Designing an antibody Fv against thioredoxin

The target was thioredoxin from Sinobacterium caligoides: MQESLPAYQKDLAVILEHIDRRDSFVLNIVADWCTDCTERQAPLMAGFVERLNDESILTVQLLAQHEKNEYLSPEHCSFVAKLGGHGFPRTVAFINGIADSESYVEVVEEHTMKKLADKFIQKLRAN

The starting Fv had a heavy chain (HC) and a light chain (LC), each numbered sequentially: VH: EVKLVESGGGLVKPGGSLKLSCAASGFTFSDYYMSWVRQTADKRLEWVASIDKDGDAYYSGSVKGRFTISRDIARNILYLQMSSLRSEDTAMYYCARRTLVNNVMNHWGQGTLVTVSS VL: DVVVTQTPLSLPVSLGDQASISCRSSEVNEDSDGNNYLEWYLQKPGQSPKLLIYKASTQFPGVPDRFSGSGSGTDFTLKISRVEAEDLGVYYCFDNRKYQGKFGGGTKLEIK

The predicted pose of the binder on its target:
């Protein structure tokens, strides 16, 4: 299973550690049943991650659900609820361990993914 | 895709001058801070100079007043004009691009060797 | 007038050992945002330096998990949990002051 996962996909524990250390990073939240995630956004993710990583912006992905309406754990459910709940794919910046108030749902086209990467670069650059 | 290629190194006598070039490609050159970093034979690294997106220059104390960093935006070339060269300026000179966030040096050229010797 | 002291200068190890490298800056490395802009680079023979760690503890993408950074203020540490042959080379810390900065003197990681 893990040998077939993208390098940017991480367990919740890893993401929580980044938050606890007050890291700044971009989090992408997906679900296996979500065709916008698996068919539309997934082919664009490597380029999106590479664009942000090249600017020293840590970019990671969390799988929230295998099946519709069924989180991987109660902890996944609680975490995703704090970030806006059900709505996949969702992408949000963390700034010094704190989730930005604005998140972006269903950004699944090449043009809008590129604009989203530029927007995150601007959000994190301002400091 | 980001590529940085230094050139212009060589042998020069003390008191002489030399101009280094760094050809850049694969990014919007005018948006980025860039730096020169040198490495002496004992493997010590020293930041030498930086130029920001607005063209403002910054220098280490060891080279201030003798070196000038500049750039040609239209040609995507970073320069280091070195004057009043001393033996302690002998080093491998690298150019590096600094990231827009956190200002880290994640892209370096291969280096060009400057030897200051009589 | 920042001085950056890196220890040890040479670190002989056996493959599989844990390695620890120290970097100390003479002035607090903390920006107004609370972050420590301390970086770690590895230079292998014949190559340019490669970024490993930035902001004291954040791994640059593609860097193996066995590399970790820690510390704050003036004292910083790079650890390698299990040294592999590809890790051999010279390690440098860099005290990043945005437009300027100072490298430590380097630590050569080598086989006993």
């Amino acid at each position: 299973m893990q040998e077939s996962l993208p390098a940017y996909q991480k367990d919740l524990a890893v993401i929580l550690e980044h938050i606890d250390r007050r890291d700044s990073f971009v989090l992408n939240i997906v679900a296996d049943w979500c065709t916008d995630c698996t068919e539309r956004q997934a082919p664009l993710m490597a380029g999106f991650v590479e664009r942000l990583n090249d600017e020293s912006i840590l970019t990671v992905q969390l799988l929230a659900q295998h099946e519709k309406n069924e989180y991987l754990s109660p902890e996944h459910c609680s975490f995703v609820a704090k970030l806006g709940g059900h709505g996949f794919p969702r992408t949000v910046a963390f700034i010094n361990g704190i989730a930005d108030s604005e998140s972006y749902v269903e950004v699944v086209e090449e043009h809008t993914m590129k604009k989203l990467a530029d927007k995150f670069i601007q959000k994190l650059r301002a400091n | 895709e980001v590529k940085l290629v230094e050139s212009g190194g060589g042998l020069v006598k003390p008191g002489g001058s030399l101009k280094l070039s760094c050809a850049a490609s694969g990014f919007t050159f005018s948006d980025y801070y860039m730096s020169w970093v040198r490495q002496t034979a004992d493997k010590r690294l020293e930041w030498v100079a930086s130029i920001d997106k607005d063209g403002d220059a910054y220098y280490s104390g060891s080279v201030k007043g003798r070196f000038t960093i500049s750039r040609d935006i239209a040609r995507n070339i970073l320069y280091l004009q070195m004057s009043s060269l001393r033996s302690e300026d002998t080093a491998m000179y690298y150019c590096a691009r600094r990231t827009l966030v956190n200002n880290v040096m994640n892209h370096w050229g291969q280096g060009t060797l400057v030897t200051v010797s009589s | 007038d920042v001085v950056v002291t890196q220890t040890p200068l040479s670190l002989p190890v056996s493959l599989g050992d844990q390695a620890s490298i120290s970097c100390r800056s003479s002035e607090v490395n903390e920006d107004s945002d609370g972050n420590n802009y301390l970086e770690w680079y590895l230079q292998k023979p014949g190559q340019s330096p490669k970024l490993l760690i930035y902001k004291a503890s954040t791994q640059f993408p593609g860097v193996p998990d066995r590399f970790s950074g820690s510390g704050s203020g003036t004292d910083f540490t790079l650890k390698i949990s299990r040294v592999e042959a590809e890790d051999l080379g010279v390690y440098y810390c860099f005290d990043n002051r945005k437009y300027q900065g100072k490298f430590g003197g380097g630590t050569k990681l080598e086989i006993k």

All structures and binding outcomes here were computed predictions, not laboratory measurements.

The first candidate combined HC L100G with LC Y54T and F60Y. HC Leu100 had rested against target Glu55 and Ile121, while both LC rings had touched target Ser56. The set was predicted to be strongly unfavorable for binding. No reliable pose emerged, but stripping away the leucine and shrinking the tyrosine plausibly cost packing surface.

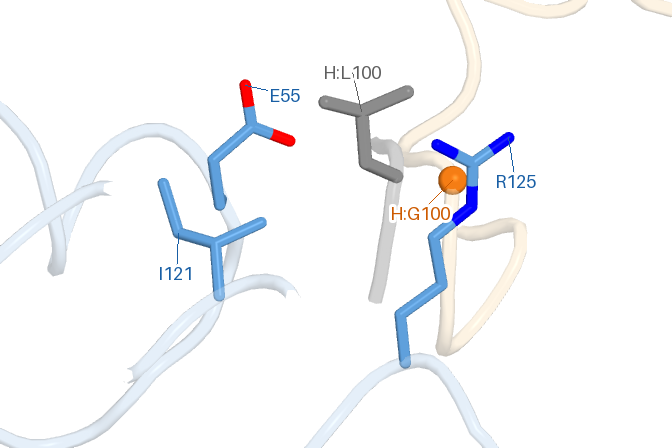
HC L100G overlaid on the earlier pose near target Glu55, Ile121 and Arg125, with the old side chain gray, the new residue orange and the target blue. Dashes in these pictures mark polar contacts in a single prediction; the description keeps to bonds found in a majority of the models.

The next candidate carried HC Y32M with LC N35Y and Y54N. The original residues had hydrogen-bonded to target Glu55, Asn96 and the Ser56 backbone, respectively. This variant was expected to fall far short of the running best, still the starting design. Its placement was uncertain, so contacts could not explain the loss.

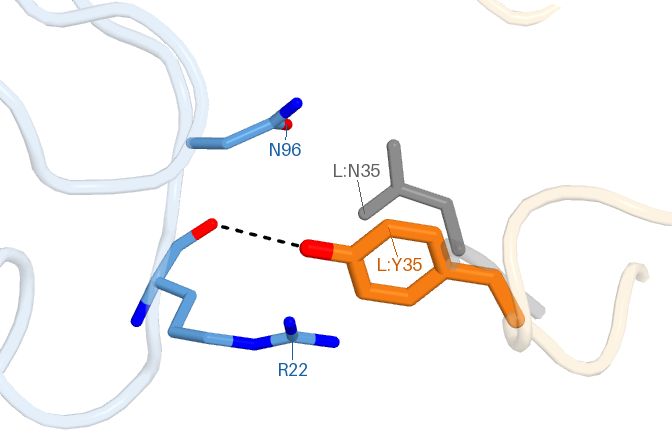
LC N35Y beside target Arg22 and Asn96.

HC T99S, N102L and N106V came next. HC Thr99 and Asn102 had hydrogen-bonded to target Ser56, and HC Asn106 to target Asp54. Against the running best, the trio likely lost heavily on predicted binding. The pose was unresolved, though leucine and valine side chains cannot supply asparagine's hydrogen bonds, which may have mattered.

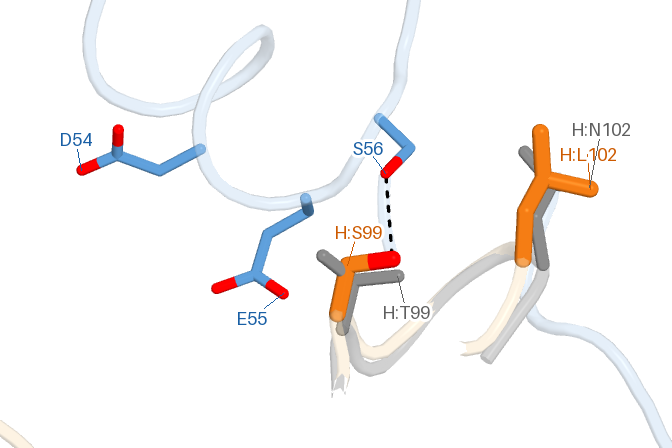
HC T99S and N102L with target Asp54, Glu55 and Ser56.

In the same loop, HC T99L, N102P and V104L replaced two hydrogen-bond partners of target Ser56 and a valine that grazed it. The computed effect on binding was highly unfavorable, again without a dependable pose. Lost polar groups or a backbone constrained by proline could have been responsible.

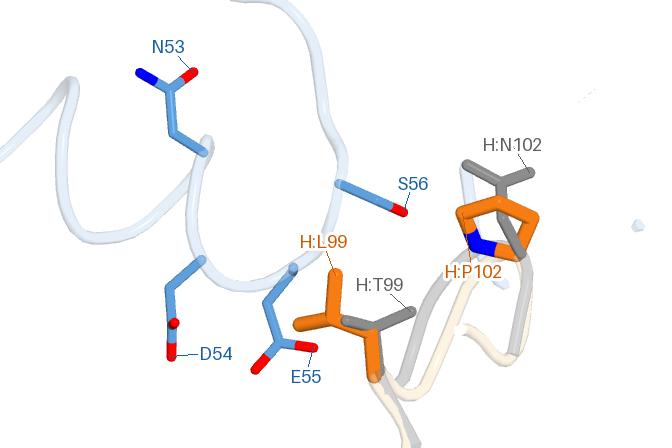
HC T99L and N102P overlaid on the earlier pose, with target Asn53 through Ser56.

Another candidate joined HC N106Y to LC N35Y and Y54L. The outgoing residues had hydrogen-bonded to target Asp54, Asn96 and the Ser56 backbone, respectively. The variant was expected to surpass the running best in binding, and all three substitutions were carried forward.

LC Tyr35 kept a bond to target Asn96, packed against it and reached the target's Arg22 backbone. HC Tyr106 lay against target Asp54, and LC Leu54 only brushed target Ser56. Elsewhere, LC Thr58 gained a bond to target Asp23 and LC Pro61 met target Leu58, while HC Arg97 traded its salt bridge with target Asp54 for a bond to that residue's backbone. Broader LC contact may explain the gain, although N35Y had also appeared in a losing combination.

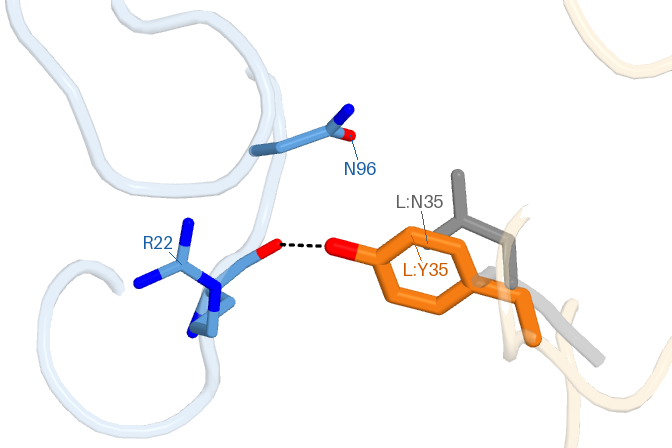
LC N35Y with target Arg22 and Asn96.

HC Y32R and H107R replaced residues that had hydrogen-bonded to and packed against target Glu55 and Asp54, respectively. Against the running best, the pair likely won on modelled binding, and both were kept. Each arginine formed a salt bridge with its predecessor's partner. HC Arg97 also regained its bridge to target Asp54, and HC Asp31 engaged target Arg125 through both backbone and side chain. Positive charge probably suited the adjacent target acids, but neither substitution could be credited alone.

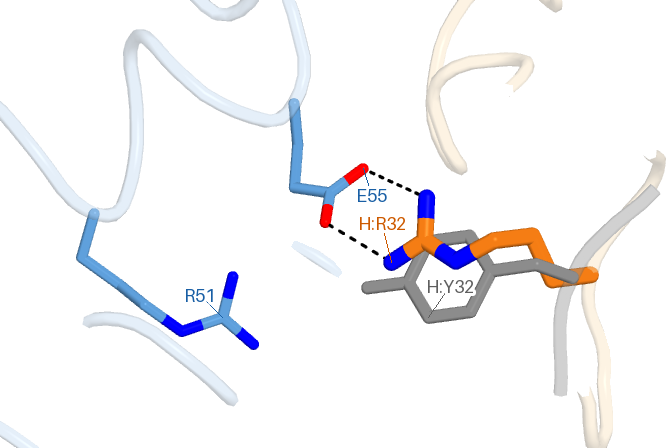
HC Y32R near target Arg51 and Glu55.

Next came HC R32K and R107N with LC T58R. The arginines had bridged to target Glu55 and Asp54, and the threonine had bonded to target Asp23. The combination was predicted to be very unfavorable for binding. HC Lys32 scarcely reached target Glu55, HC Asn107 made no lasting contact, and HC Arg97 lost its bridge. LC Arg58 touched target Asp23 and bonded to the target's Ser24 backbone, apparently too little to offset the missing ion pairs.

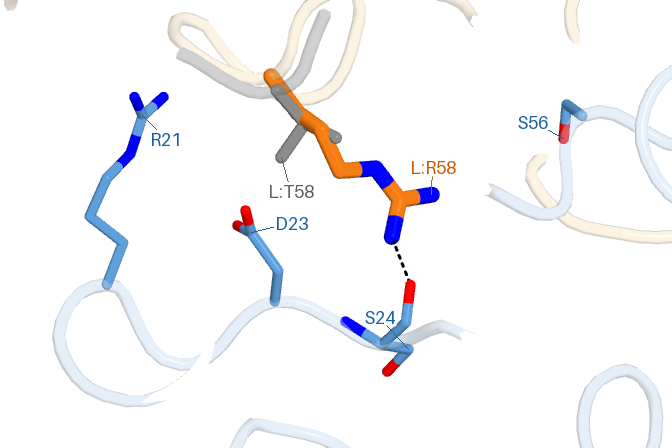
LC T58R among target Arg21, Asp23, Ser24 and Ser56.

HC R32L and LC T58L exchanged the partners of target Glu55 and Asp23 for leucines. Given these substitutions, binding was expected to fall short of the running best. HC Leu32 had no stable contact, and LC Leu58 merely skimmed target His18, Arg21, Asp23 and Leu58. HC Arg97 also lost its bonds to target Asp54. Hydrocarbon side chains were probably poor company for the target's carboxylates.

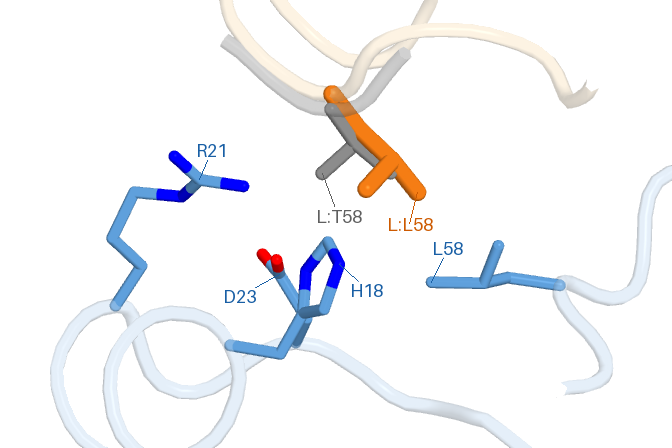
LC T58L among target His18, Arg21, Asp23 and Leu58.

The following candidate paired LC Y35F with T58R. The tyrosine had bonded to target Asn96 and the Arg22 backbone, and the threonine to target Asp23. This pair likely beat the running best on predicted binding, and both substitutions were adopted.

LC Phe35 still packed against target Asn96, while LC Arg58 took over the tyrosine's hydrogen-bond partners and formed a salt bridge with target Asp23. Removing the hydroxyl may have made room for the arginine. Unlike the earlier T58R candidate, however, this one also retained HC Arg32 and Arg107, so either difference could have mattered.

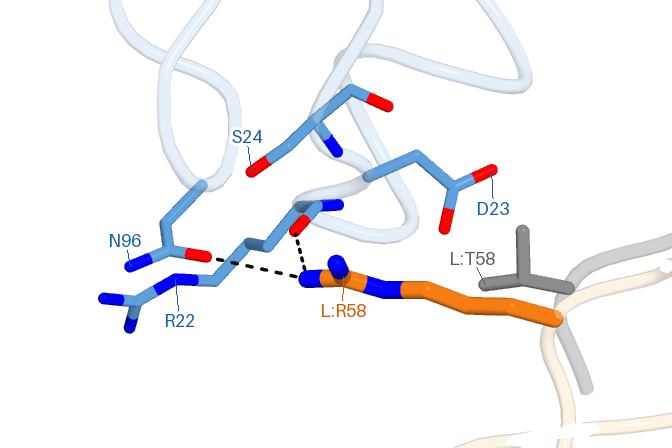
LC T58R with target Arg22, Asp23, Ser24 and Asn96.

HC D31S and LC F60P were then tried together. The aspartate's backbone had bonded to target Arg125, and the phenylalanine had leaned on target Ser56. The modelled effect on binding was sharply unfavorable. Neither new residue held a contact, and LC Arg58 lost its bridge to target Asp23. Proline may have disturbed that LC loop as well as removing an aromatic surface.

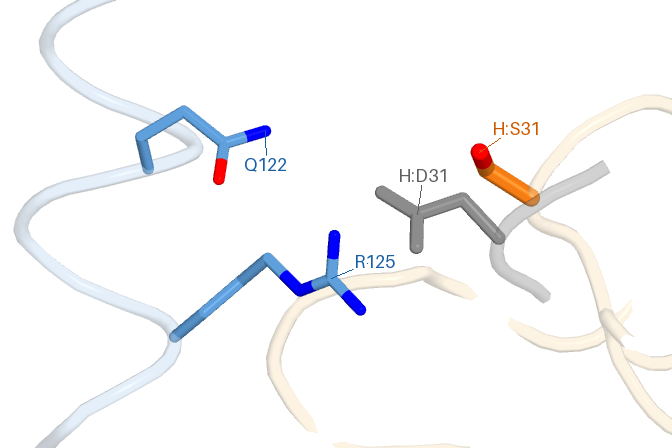
HC D31S near target Gln122 and Arg125.

HC D31E and V101Y with LC F60L revisited those contacts with target Arg125 and Ser56, and also replaced a valine nestled against target Ile57, Ile121, Leu124 and Arg125. The variant was expected to bind far less well than the running best.

HC Glu31 added a salt bridge to target Arg125, and LC Leu60 still touched target Ser56. HC Tyr101, however, gave up target Ile121 and Arg125 while reaching Ser24, and HC Asn102 lost its bonds to target Ser56. The large ring may have fitted this hydrophobic patch poorly and displaced its neighbor.

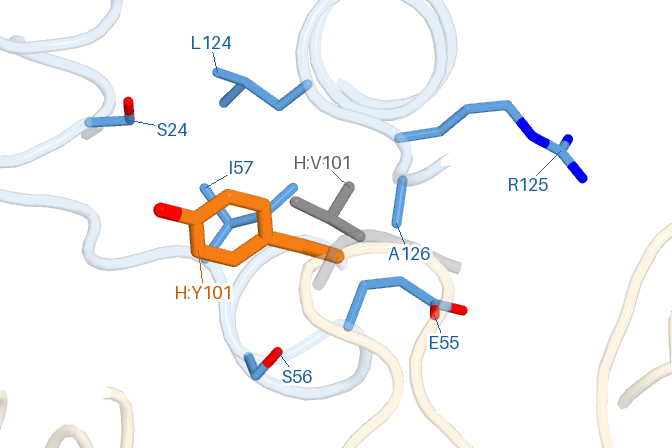
HC V101Y with target residues including Ser24, Ile57, Leu124 and Arg125.

LC K55T and R58Y altered a lysine that had grazed target Asn96 and the arginine linking target Arg22, Asp23 and Asn96. Against the running best, they likely lost by a wide margin on computed binding. LC Thr55 had no persistent partner. LC Tyr58 packed against target Asp23 and Leu58 and bonded to the target backbone, but a neutral ring probably could not make up for the salt bridge.

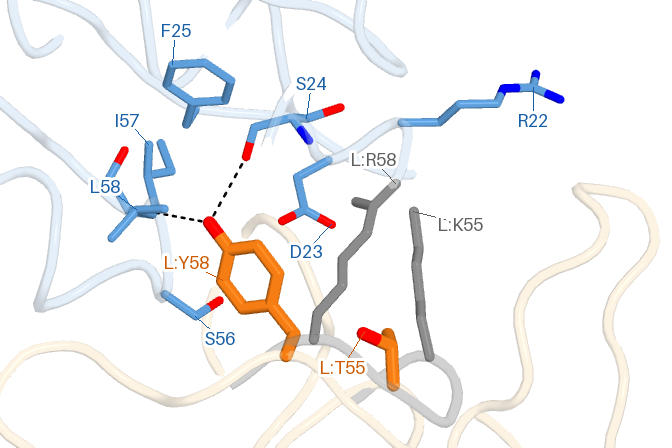
LC R58Y and K55T with target residues including Arg22, Asp23, Ser24 and Leu58.

HC Y106N and R107H restored the starting residues where tyrosine had packed against target Asp54 and arginine had bridged to it. The pair was predicted to be roughly neutral for binding, and the running best stayed unchanged. Both restored residues hydrogen-bonded to target Asp54. With HC Arg97 still supplying charge, that acid seemed to accept either arrangement.

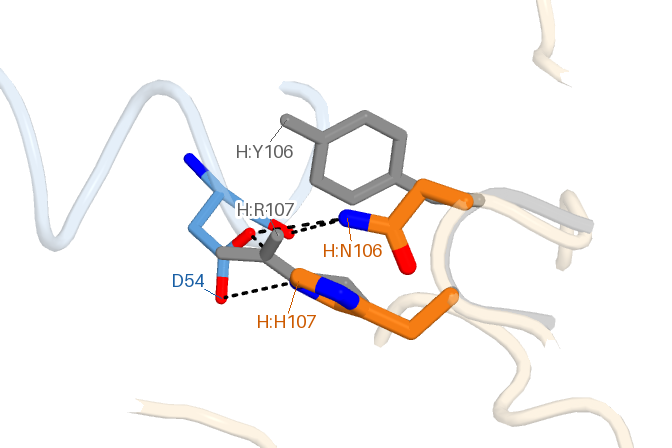
HC Y106N and R107H around target Asp54.

HC D31N and Y106F changed residues that had contacted target Arg125 and Asp54, respectively. The variant was expected to trail the running best in binding. HC Phe106 preserved the packing, but HC Asn31 hardly met target Arg125, and HC Asn102 lost its bond to the target's Ser56 backbone. Removing negative charge near the target arginine was a plausible cause, though it was not tested alone.

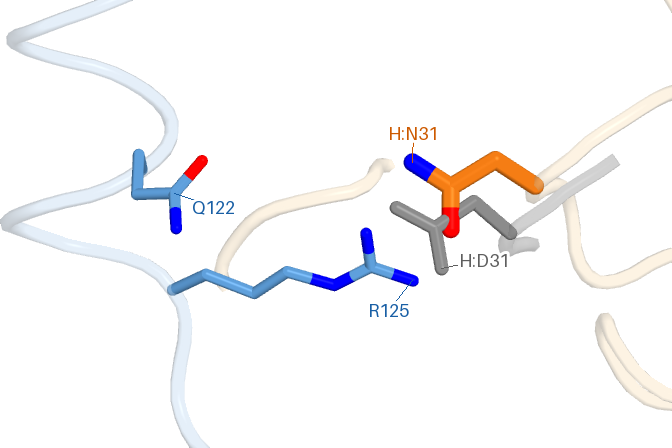
HC D31N near target Gln122 and Arg125.

The best design overall carried HC Y32R, N106Y and H107R with LC N35F, Y54L and T58R. It had a confidently modelled interface and was predicted to bind far better than the start: VH: EVKLVESGGGLVKPGGSLKLSCAASGFTFSDRYMSWVRQTADKRLEWVASIDKDGDAYYSGSVKGRFTISRDIARNILYLQMSSLRSEDTAMYYCARRTLVNNVMYRWGQGTLVTVSS VL: DVVVTQTPLSLPVSLGDQASISCRSSEVNEDSDGFNYLEWYLQKPGQSPKLLILKASRQFPGVPDRFSGSGSGTDFTLKISRVEAEDLGVYYCFDNRKYQGKFGGGTKLEIK

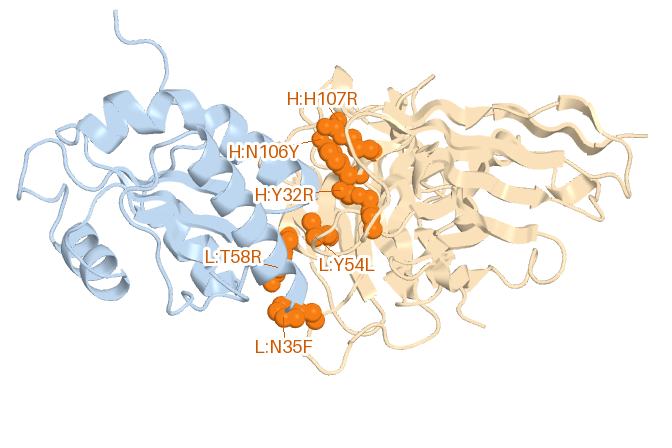
The final complex, with the target pale blue, the binder pale orange and side chains that differ from the start as orange spheres.

The predictions favored a binder that answered the target's charges: HC Arg32 at target Glu55, HC Arg97 at target Asp54, LC Arg58 at target Asp23, and HC Asp31 near target Arg125. They also favored aliphatic HC Leu100 and Val101 against the patch around target Ile121, polar HC Thr99 and Asn102 with aromatic LC Phe60 around target Ser56, and a ring at LC position 35 against target Asn96. HC positions 106 and 107 were more forgiving, accepting tyrosine with arginine or asparagine with histidine.

Because substitutions always came in groups, the cautions remained inferences. The predictions argued against replacing HC Arg32, even with lysine, putting leucine or tyrosine at LC position 58, enlarging HC Val101, making the polar HC contacts with target Ser56 hydrophobic, or introducing glycine or proline at the loop contacts.